# Mutating a minibinder against a NUDIX hydrolase

Target, a NUDIX hydrolase from Actinomycetota: MSRDRSPAPGTAATAPVSTCAVAVDVALLTVREGRLQLLLVHPDAGPYTSQWALPGRRVRDDESLDDTAHRALRELAGLRAPDARLEQLRTYGDPSRDPRGRVVSVAYLALTPTVESVVDGGPLADGRAAFFDVGALAGGGGPPLAYDHDRIVPDAIERARSKLEYTALATAFVAEPFTLGELRRVYEAVWGVDLDAANFRRKVVSARDFVVEVEGTAAPGPEGGRPAKRYRRGRASRLHPAMLRP

Starting minibinder, 92 residues: MTEEEKEELEKELEKAAYPYDKQLLKIENDNSNDYEKKYKDFKKILKGLEKVKKEAEKSGVFDEKNMKGLEWAIALAKEAVKKAKKKIEEQK

In silico complex, binder last:
């Protein structure tokens, strides 16, 4: 590593400018077993080996931030997520957030219906990585998180929930054609609430170009009764009006 | 005990607990239906974590966050023991 050049003594009347490392931390959220779940890992180095963390890595000289996000998922969880599902969430720069040194984190959010395992018998299989129910984490039933990840995780969850309010992303979590009951369960999983079926239906069909009814009907659902209408994703990327949480 | 001795003991207890945390979730994720083996393994994990907890409480070397992590792992191990025992009974 090249030596840092300090300013001349006469110019150091104020605190010196920081030389810091950049890390990327990834909040990967998915829906599993009808619940919103967050990927956490045991750090493989550092002061928190007995605690859980978001998968994260320091940026290398030859990496973009996006490359670092993908590498963190691959190395720490044995997973790959599509690029289209990764977005930057926020930068976290508290001076003391990493006890080992001055480290700034650029946190990413991935809310995705699918992840690909890149290895057999990898970190998920051997317990170095796991998906945690977001409801349990919020209720204090999950492990403490390393670094400042207790601040990052709520921000990631809120961003994921907001994305369902304003975008058509929920339709990525159901197979086409789908019923509005199937779509409603995605919203219920991500928002962590029960939704009134009739009110949900009215909001979905009133949103411009959100879903499109397809010919034919599905067999009656598990509750029986009338055959359910089937839908496919419309052309809207943003919802008008939005699907606001209750 | 000196501050250096406290720091060393803390690191030793963290090292002792880590294999149990990792093994616990590995067995949970194992799709095997050998619940008698899982039960025995989970009981061993629970006993190991409780031993670390006793030493951490006696010495006072774990901060609040480390104690919460240890208590969480113990609670998870207790549930795993219960589930495995129930599955053994269902297989009879």
């Amino acid at each position: 590593m090249s030596r840092d050049r300090s300013p001349a003594p006469g110019t150091a009347a104020t605190a010196p400018v920081s030389t810091c490392a950049v890390a990327v931390d990834v909040a990967l959220l998915t829906v599993r077993e009808g619940r919103l779940q967050l990927l956490l890992v045991h750090p493989d180095a550092g002061p928190y080996t007995s605690q859980w963390a978001l998968p994260g890595r320091r940026v290398r000289d030859d990496e973009s931030l996006d490359d670092t996000a993908h590498r963190a998922l691959r190395e720490l969880a044995g997973l790959r997520a599509p690029d289209a599902r990764l977005e930057q969430l926020r930068t976290y720069g508290d001076p003391s957030r990493d006890p080992r040194g001055r480290v700034v984190s650029v946190a990413y959010l991935a809310l995705t219906p699918t992840v690909e395992s890149v290895v057999d018998g990898g970190p998920l299989a051997d317990g170095r990585a796991a998906f945690f129910d977001v409801g349990a984490l919020a209720g204090g039933g999950g492990p403490p998180l390393a670094y400042d990840h207790d601040r990052i995780v709520p921000d990631a969850i809120e961003r994921a929930r907001s994305k369902l309010e304003y975008t058509a992303l929920a339709t990525a979590f159901v197979a086409e054609p789908f019923t509005l009951g199937e779509l409603r369960r995605v919203y219920e999983a991500v928002w962590g609430v029960d939704l009134d079926a009739a009110n949900f239906r009215r909001k979905v069909v009133s949103a411009r170009d959100f879903v499109v009814e397809v010919e034919g009907t599905a067999a009656p659902g598990p509750e029986g009764g009338r055959p359910a209408k089937r839908y496919r994703r419309g052309r809207a990327s943003r919802l008008h009006p939005a699907m606001l949480r209750p | 005990m000196t501050e250096e001795e406290k720091e060393e003991l803390e690191k030793e207890l963290e090292k002792a607990a880590y294999p149990y945390d990792k093994q616990l979730l590995k067995i949970e994720n194992d799709n095997s239906n050998d619940y008698e083996k899982k039960y025995k393994d989970f009981k061993k994990i629970l006993k190991g974590l409780e031993k670390v907890k006793k030493e951490a409480e006696k010495s006072g070397v774990f901060d609040e966050k480390n104690m919460k992590g240890l208590e969480w792992a113990i609670a998870l191990a207790k549930e795993a023991v219960k589930k495995a025992k129930k599955k053994i009974e269902e297989q009879k």

The target site consists mostly of loops. It includes H42 and the stretch from P47 to W52, a helix-to-strand segment from A125 to F132, and the loop from G141 to Y147, with acidic D150 nearby.

All structures and changes in binding described here are computed, not measured. Each variant is made from, and compared with, the best design so far, called the incumbent. Mutations are always in the binder.

## Variant 1

What do E14D in helix 1 and V81I in helix 3 do?

Prediction: The pair is predicted to be strongly beneficial and becomes the incumbent. The starting design has no reliable placement on the target, whereas D14 now rests against target P47 and hydrogen-bonds to the backbone and side chain of target T49. I81 makes no lasting contact. The shorter acid plausibly suits this loop, though neither mutation is tested alone.

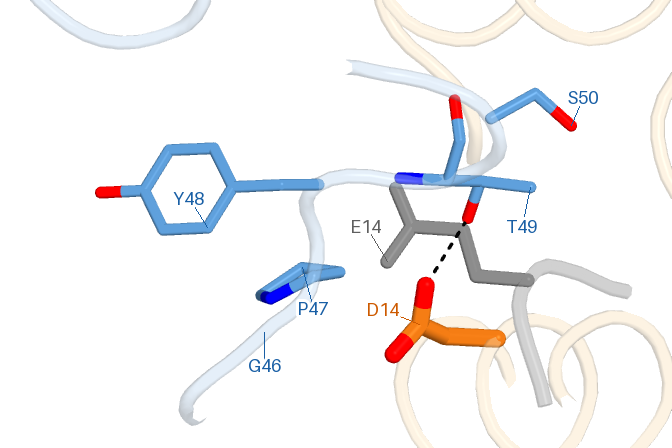
E14D near target P47 and T49, with the old side chain gray, the new one orange and target residues blue. In every panel, a dashed line is a polar contact in that particular model; some don't hold up in repeat predictions, and the text doesn't count them.

## Variant 2

How does K26R in helix 1 fare with the loop mutation D63E?

Prediction: The predicted effect is strongly negative, so the incumbent stays. K26 lies against target A125 and D126, while R26 keeps only D126. Position 63 is off the interface either way. Binder D21 loses its hydrogen bonds to target S50 as D14 gains bonds there, so the cost may lie in a wider rearrangement.

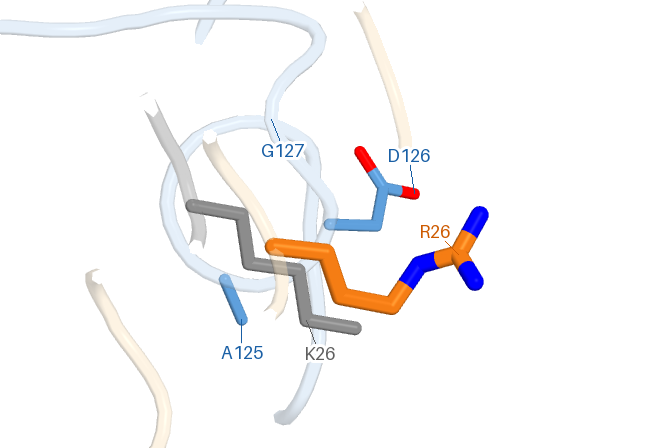
K26R beside target A125, D126 and G127.

## Variant 3

What follows from L25V in helix 1 and N33I in a loop?

Prediction: This variant is predicted to be highly advantageous, and both mutations carry forward. L25 touches target W52 and F132, the smaller valine only W52, and position 33 has no stable partner. Elsewhere, binder K22 gains target G127 and binder N66 gains target Y48. Valine may let the helices settle differently, but its share of the gain is unknown.

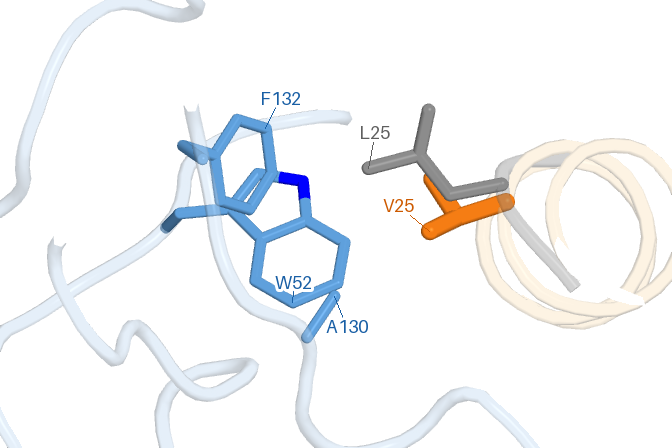
L25V with target W52, A130 and F132.

## Variant 4

What happens with K22Y in helix 1 and K65Y in helix 3?

Prediction: The two are predicted to be severely damaging and are dropped. In the incumbent, K22 lies along target G127 and R128. K65 packs against target Q51 and P144, hydrogen-bonds to the backbone of L145 and Y147, and forms a salt bridge with D150. The variant cannot be placed reliably, perhaps because tyrosine cannot replace that charged, bond-donating tip.

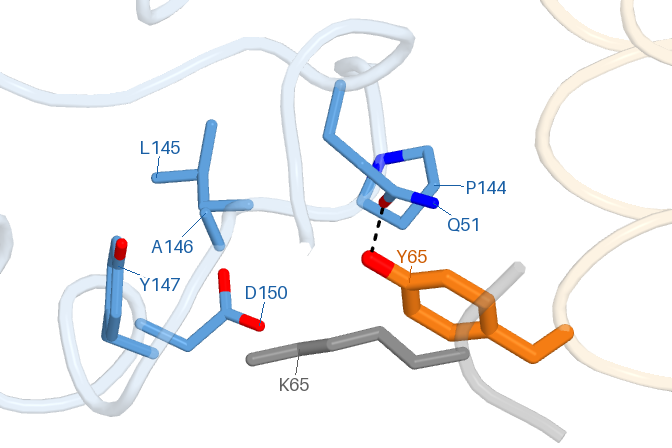
K65Y among target Q51, P144, L145, Y147 and D150.

## Variant 5

What is the effect of K65R and A73G, both in helix 3?

Prediction: A large negative effect is predicted, and the incumbent stands. No dependable pose remains. Arginine keeps the charge, but its broad tip may fit poorly where lysine sits. A73 only grazes target S50, though glycine could weaken the helix.

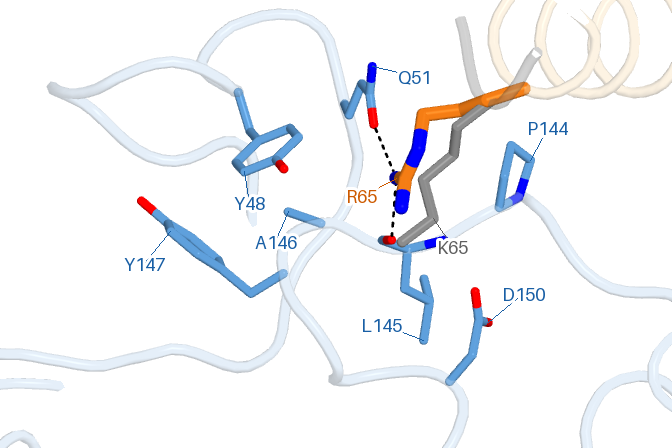
K65R near target Q51, L145, Y147 and D150.

## Variant 6

What if K65R comes with the loop mutation F62Y?

Prediction: This pairing is predicted to be strongly deleterious and is discarded. R65 still bonds to the backbone of target L145 and Y147, but loses the D150 salt bridge and the packing against Q51 and P144. Y62 gives up phenylalanine's contact with target T49, and binder D14 and N66 lose their bonds to that residue's backbone. Positive charge alone seems insufficient at position 65.

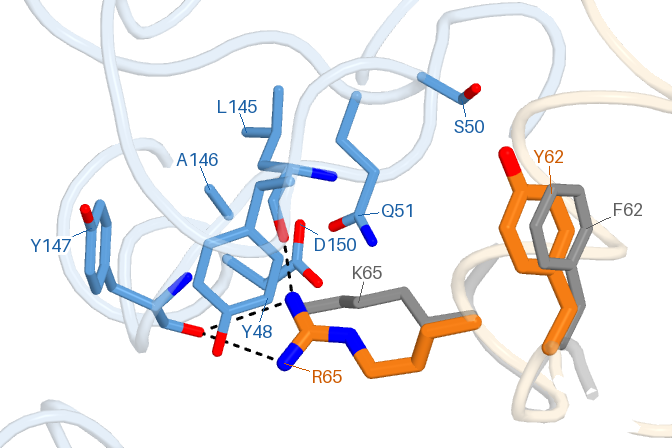
K65R and F62Y with target Y48, Q51, L145, Y147 and D150.

## Variant 7

How do Y18H in helix 1 and W72K in helix 3 affect the design?

Prediction: They are predicted to be very damaging, so neither is kept. Y18 ordinarily meets target H42, while W72 packs against target F132, G142 and P143 and hydrogen-bonds to the G141 backbone. The variant has no trustworthy pose, possibly for want of these large aromatic surfaces.

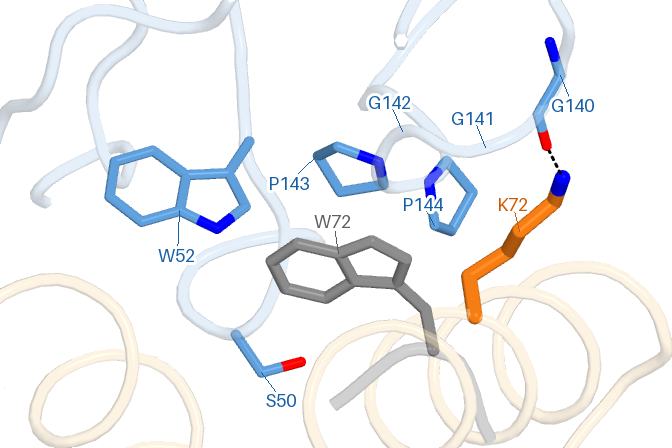
W72K beside target W52, G141, G142 and P143.

## Variant 8

What results from N66H and W72K together in helix 3?

Prediction: The predicted effect is sharply negative, leaving the incumbent in place. N66 touches target Y48 and T49 and hydrogen-bonds to Q51 and the T49 backbone. With the mutations, the binder's placement becomes uncertain. Histidine may be too bulky for those bonds, or losing tryptophan may be enough.

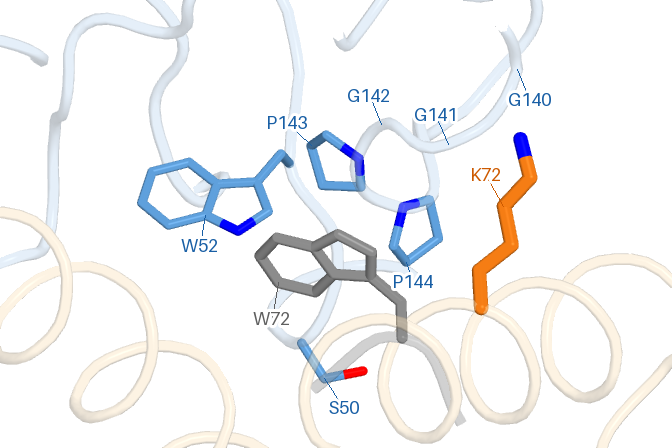
W72K with target W52 and G140 through P144.

## Variant 9

Where do Y18N in helix 1 and K65E in helix 3 lead?

Prediction: The combination is predicted to be highly deleterious and is set aside. No convincing complex emerges. Glutamate would face target D150 and backbone carbonyls with a negative charge, a likely source of repulsion, and asparagine offers no ring to target H42.

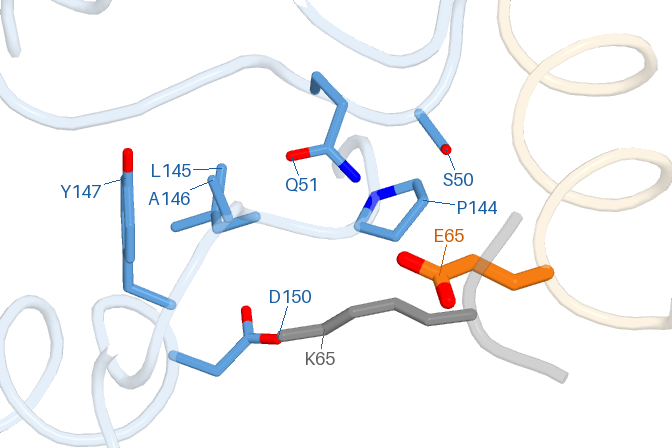
K65E near target L145, Y147 and D150.

## Variant 10

What comes of D21R in helix 1 with W72L in helix 3?

Prediction: The predicted effect is large and negative, and the incumbent holds. D21 contacts target H42 and hydrogen-bonds to both the backbone and side chain of target S50. The variant lacks a reliable pose. Arginine probably cannot reproduce those bonds, and leucine, although hydrophobic, has neither tryptophan's breadth nor its ring NH.

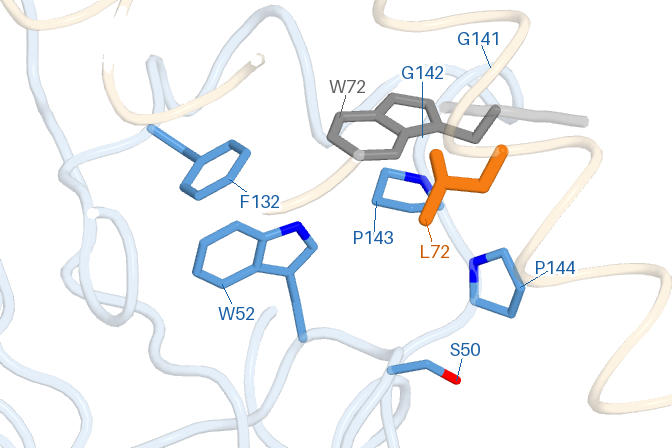
W72L among target F132, G141, G142 and P143.

## Variant 11

How does the design respond to F62K in a loop and G69H in helix 3?

Prediction: Together they are predicted to be strongly damaging and are not retained. K62 loses the contact with target T49. G69 skims target T49, S50 and P144, whereas H69 presses on P144. The binder shifts, gaining a salt bridge from its K83 to target E33 but drawing its E10 and D14 away from target P47. Position 69 may have little room for a side chain.

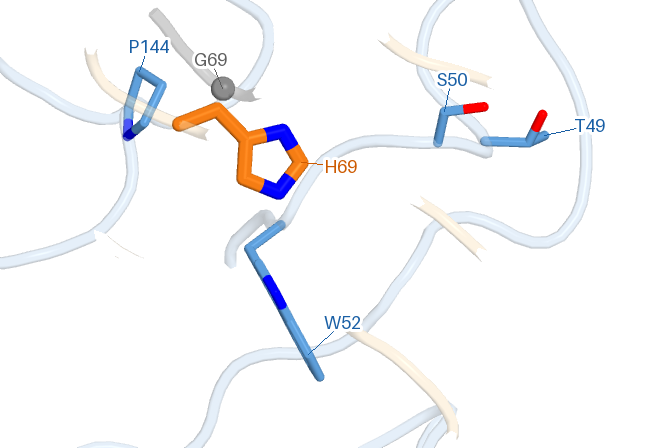
G69H with target T49, S50, W52 and P144.

## Variant 12

What does K26R in helix 1 do alongside K92Q at the C terminus?

Prediction: The pair is predicted to be beneficial and forms the new incumbent. R26 keeps target D126 and trades A125 for G127, while binder N29 gains a hydrogen bond to the target F131 backbone. Position 92 has no steady contact before or after. Since K26R also appears in variant 2, its value may depend on the accompanying mutation or the surrounding sequence, which now includes V25 and I33.

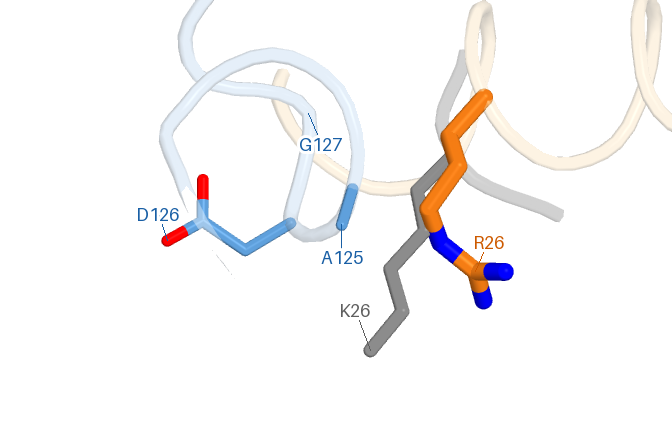
K26R near target A125, D126 and G127.

## Variant 13

What is expected from D21E in helix 1 and A73V in helix 3?

Prediction: A strongly negative effect is predicted, so both are dropped. E21 preserves the bonds to target S50 and also touches H42, and V73, like alanine, only brushes S50. However, binder V25, R26 and N29 lose contacts that the incumbent makes with target F132, G127 and F131, respectively. The added bulk may nudge that end of helix 1 out of place.

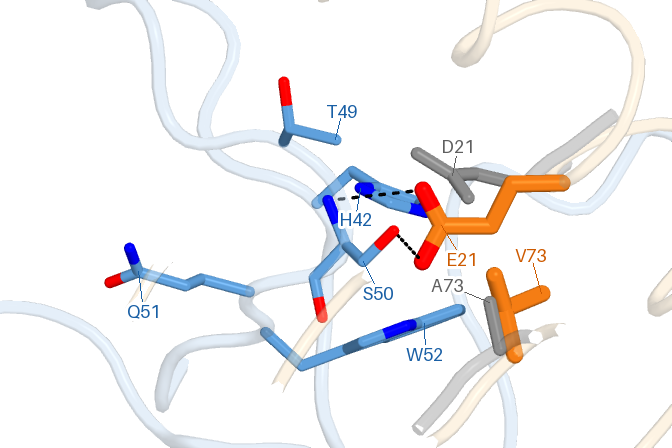
D21E and A73V with target H42, S50 and W52.

## Variant 14

How do A17I in helix 1 and N66D in helix 3 fare?

Prediction: This variant is predicted to be severely deleterious, and the incumbent remains. No credible pose is found. A17 lightly touches target T49, so isoleucine may crowd it. Aspartate lacks the amide hydrogen donor that N66 may need for its bonds with target T49 and Q51.

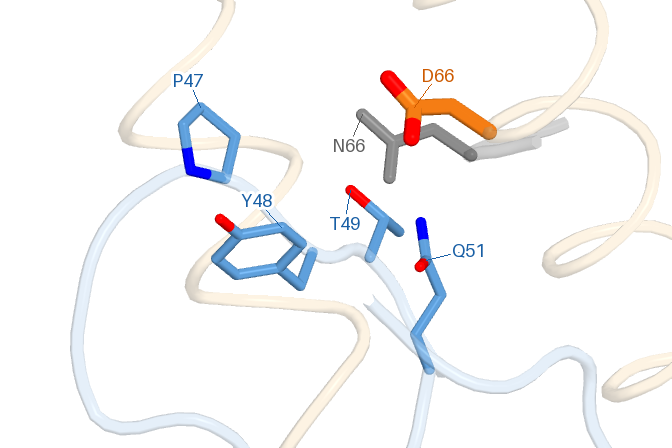
N66D, overlaid on the earlier design's pose, with target Y48, T49 and Q51.

## Variant 15

What happens when helix 1 carries D21E and R26K?

Prediction: The predicted effect is negative, and the incumbent is unchanged. E21 hydrogen-bonds to target H42 and S50 but loses aspartate's bond to the S50 backbone. K26 keeps target D126 without G127, and binder E10 and D14 leave target P47. Both D21E variants fall behind, which suggests, without isolating it, a preference for the shorter acid.

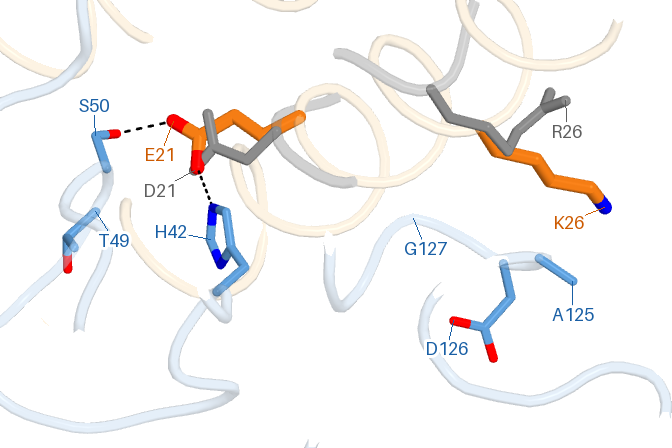
D21E and R26K with target H42, S50, D126 and G127.

## What this target wants

The best design is variant 12, which carries E14D, L25V, K26R, N33I, V81I and K92Q. Its interface is modelled with confidence, and it is predicted to bind far better than the start.

Final sequence: MTEEEKEELEKELDKAAYPYDKQLVRIENDNSIDYEKKYKDFKKILKGLEKVKKEAEKSGVFDEKNMKGLEWAIALAKEAIKKAKKKIEEQQ

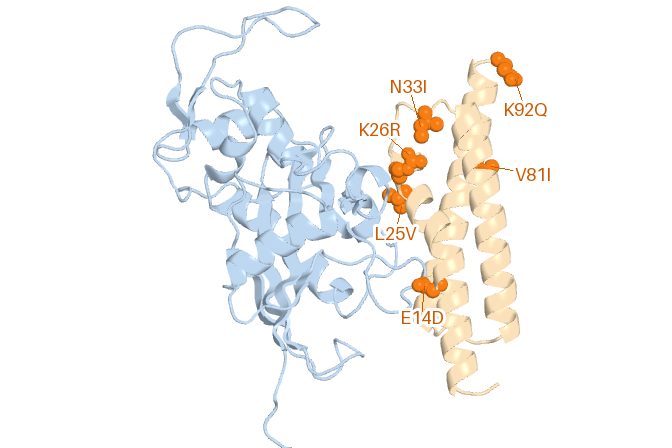
The final complex, with the target pale blue, the binder pale orange and side chains that differ from the start as orange spheres.

The predictions favor compact polar side chains against the target's P47 to Q51 loop: aspartate at binder positions 14 and 21 and asparagine at 66. Around them, binder F62 and L70 pack against target T49, E10 against target P47, and Y18 against target H42.

In helix 3 they favor lysine at 65, reaching target D150 and nearby backbone, and tryptophan at 72, covering target F132 and G141 to P143. In helix 1, the small hydrophobic V25 meets target W52 and F132, the long basic K22 and R26 lie along target D126 to R128, and N29 bonds to the target F131 backbone.

They disfavor replacing binder K65 or W72, shrinking Y18, lengthening D21, altering F62 or N66, and adding bulk at 17, 69 or 73. Because every variant carries two mutations, each of these single-position preferences remains an inference.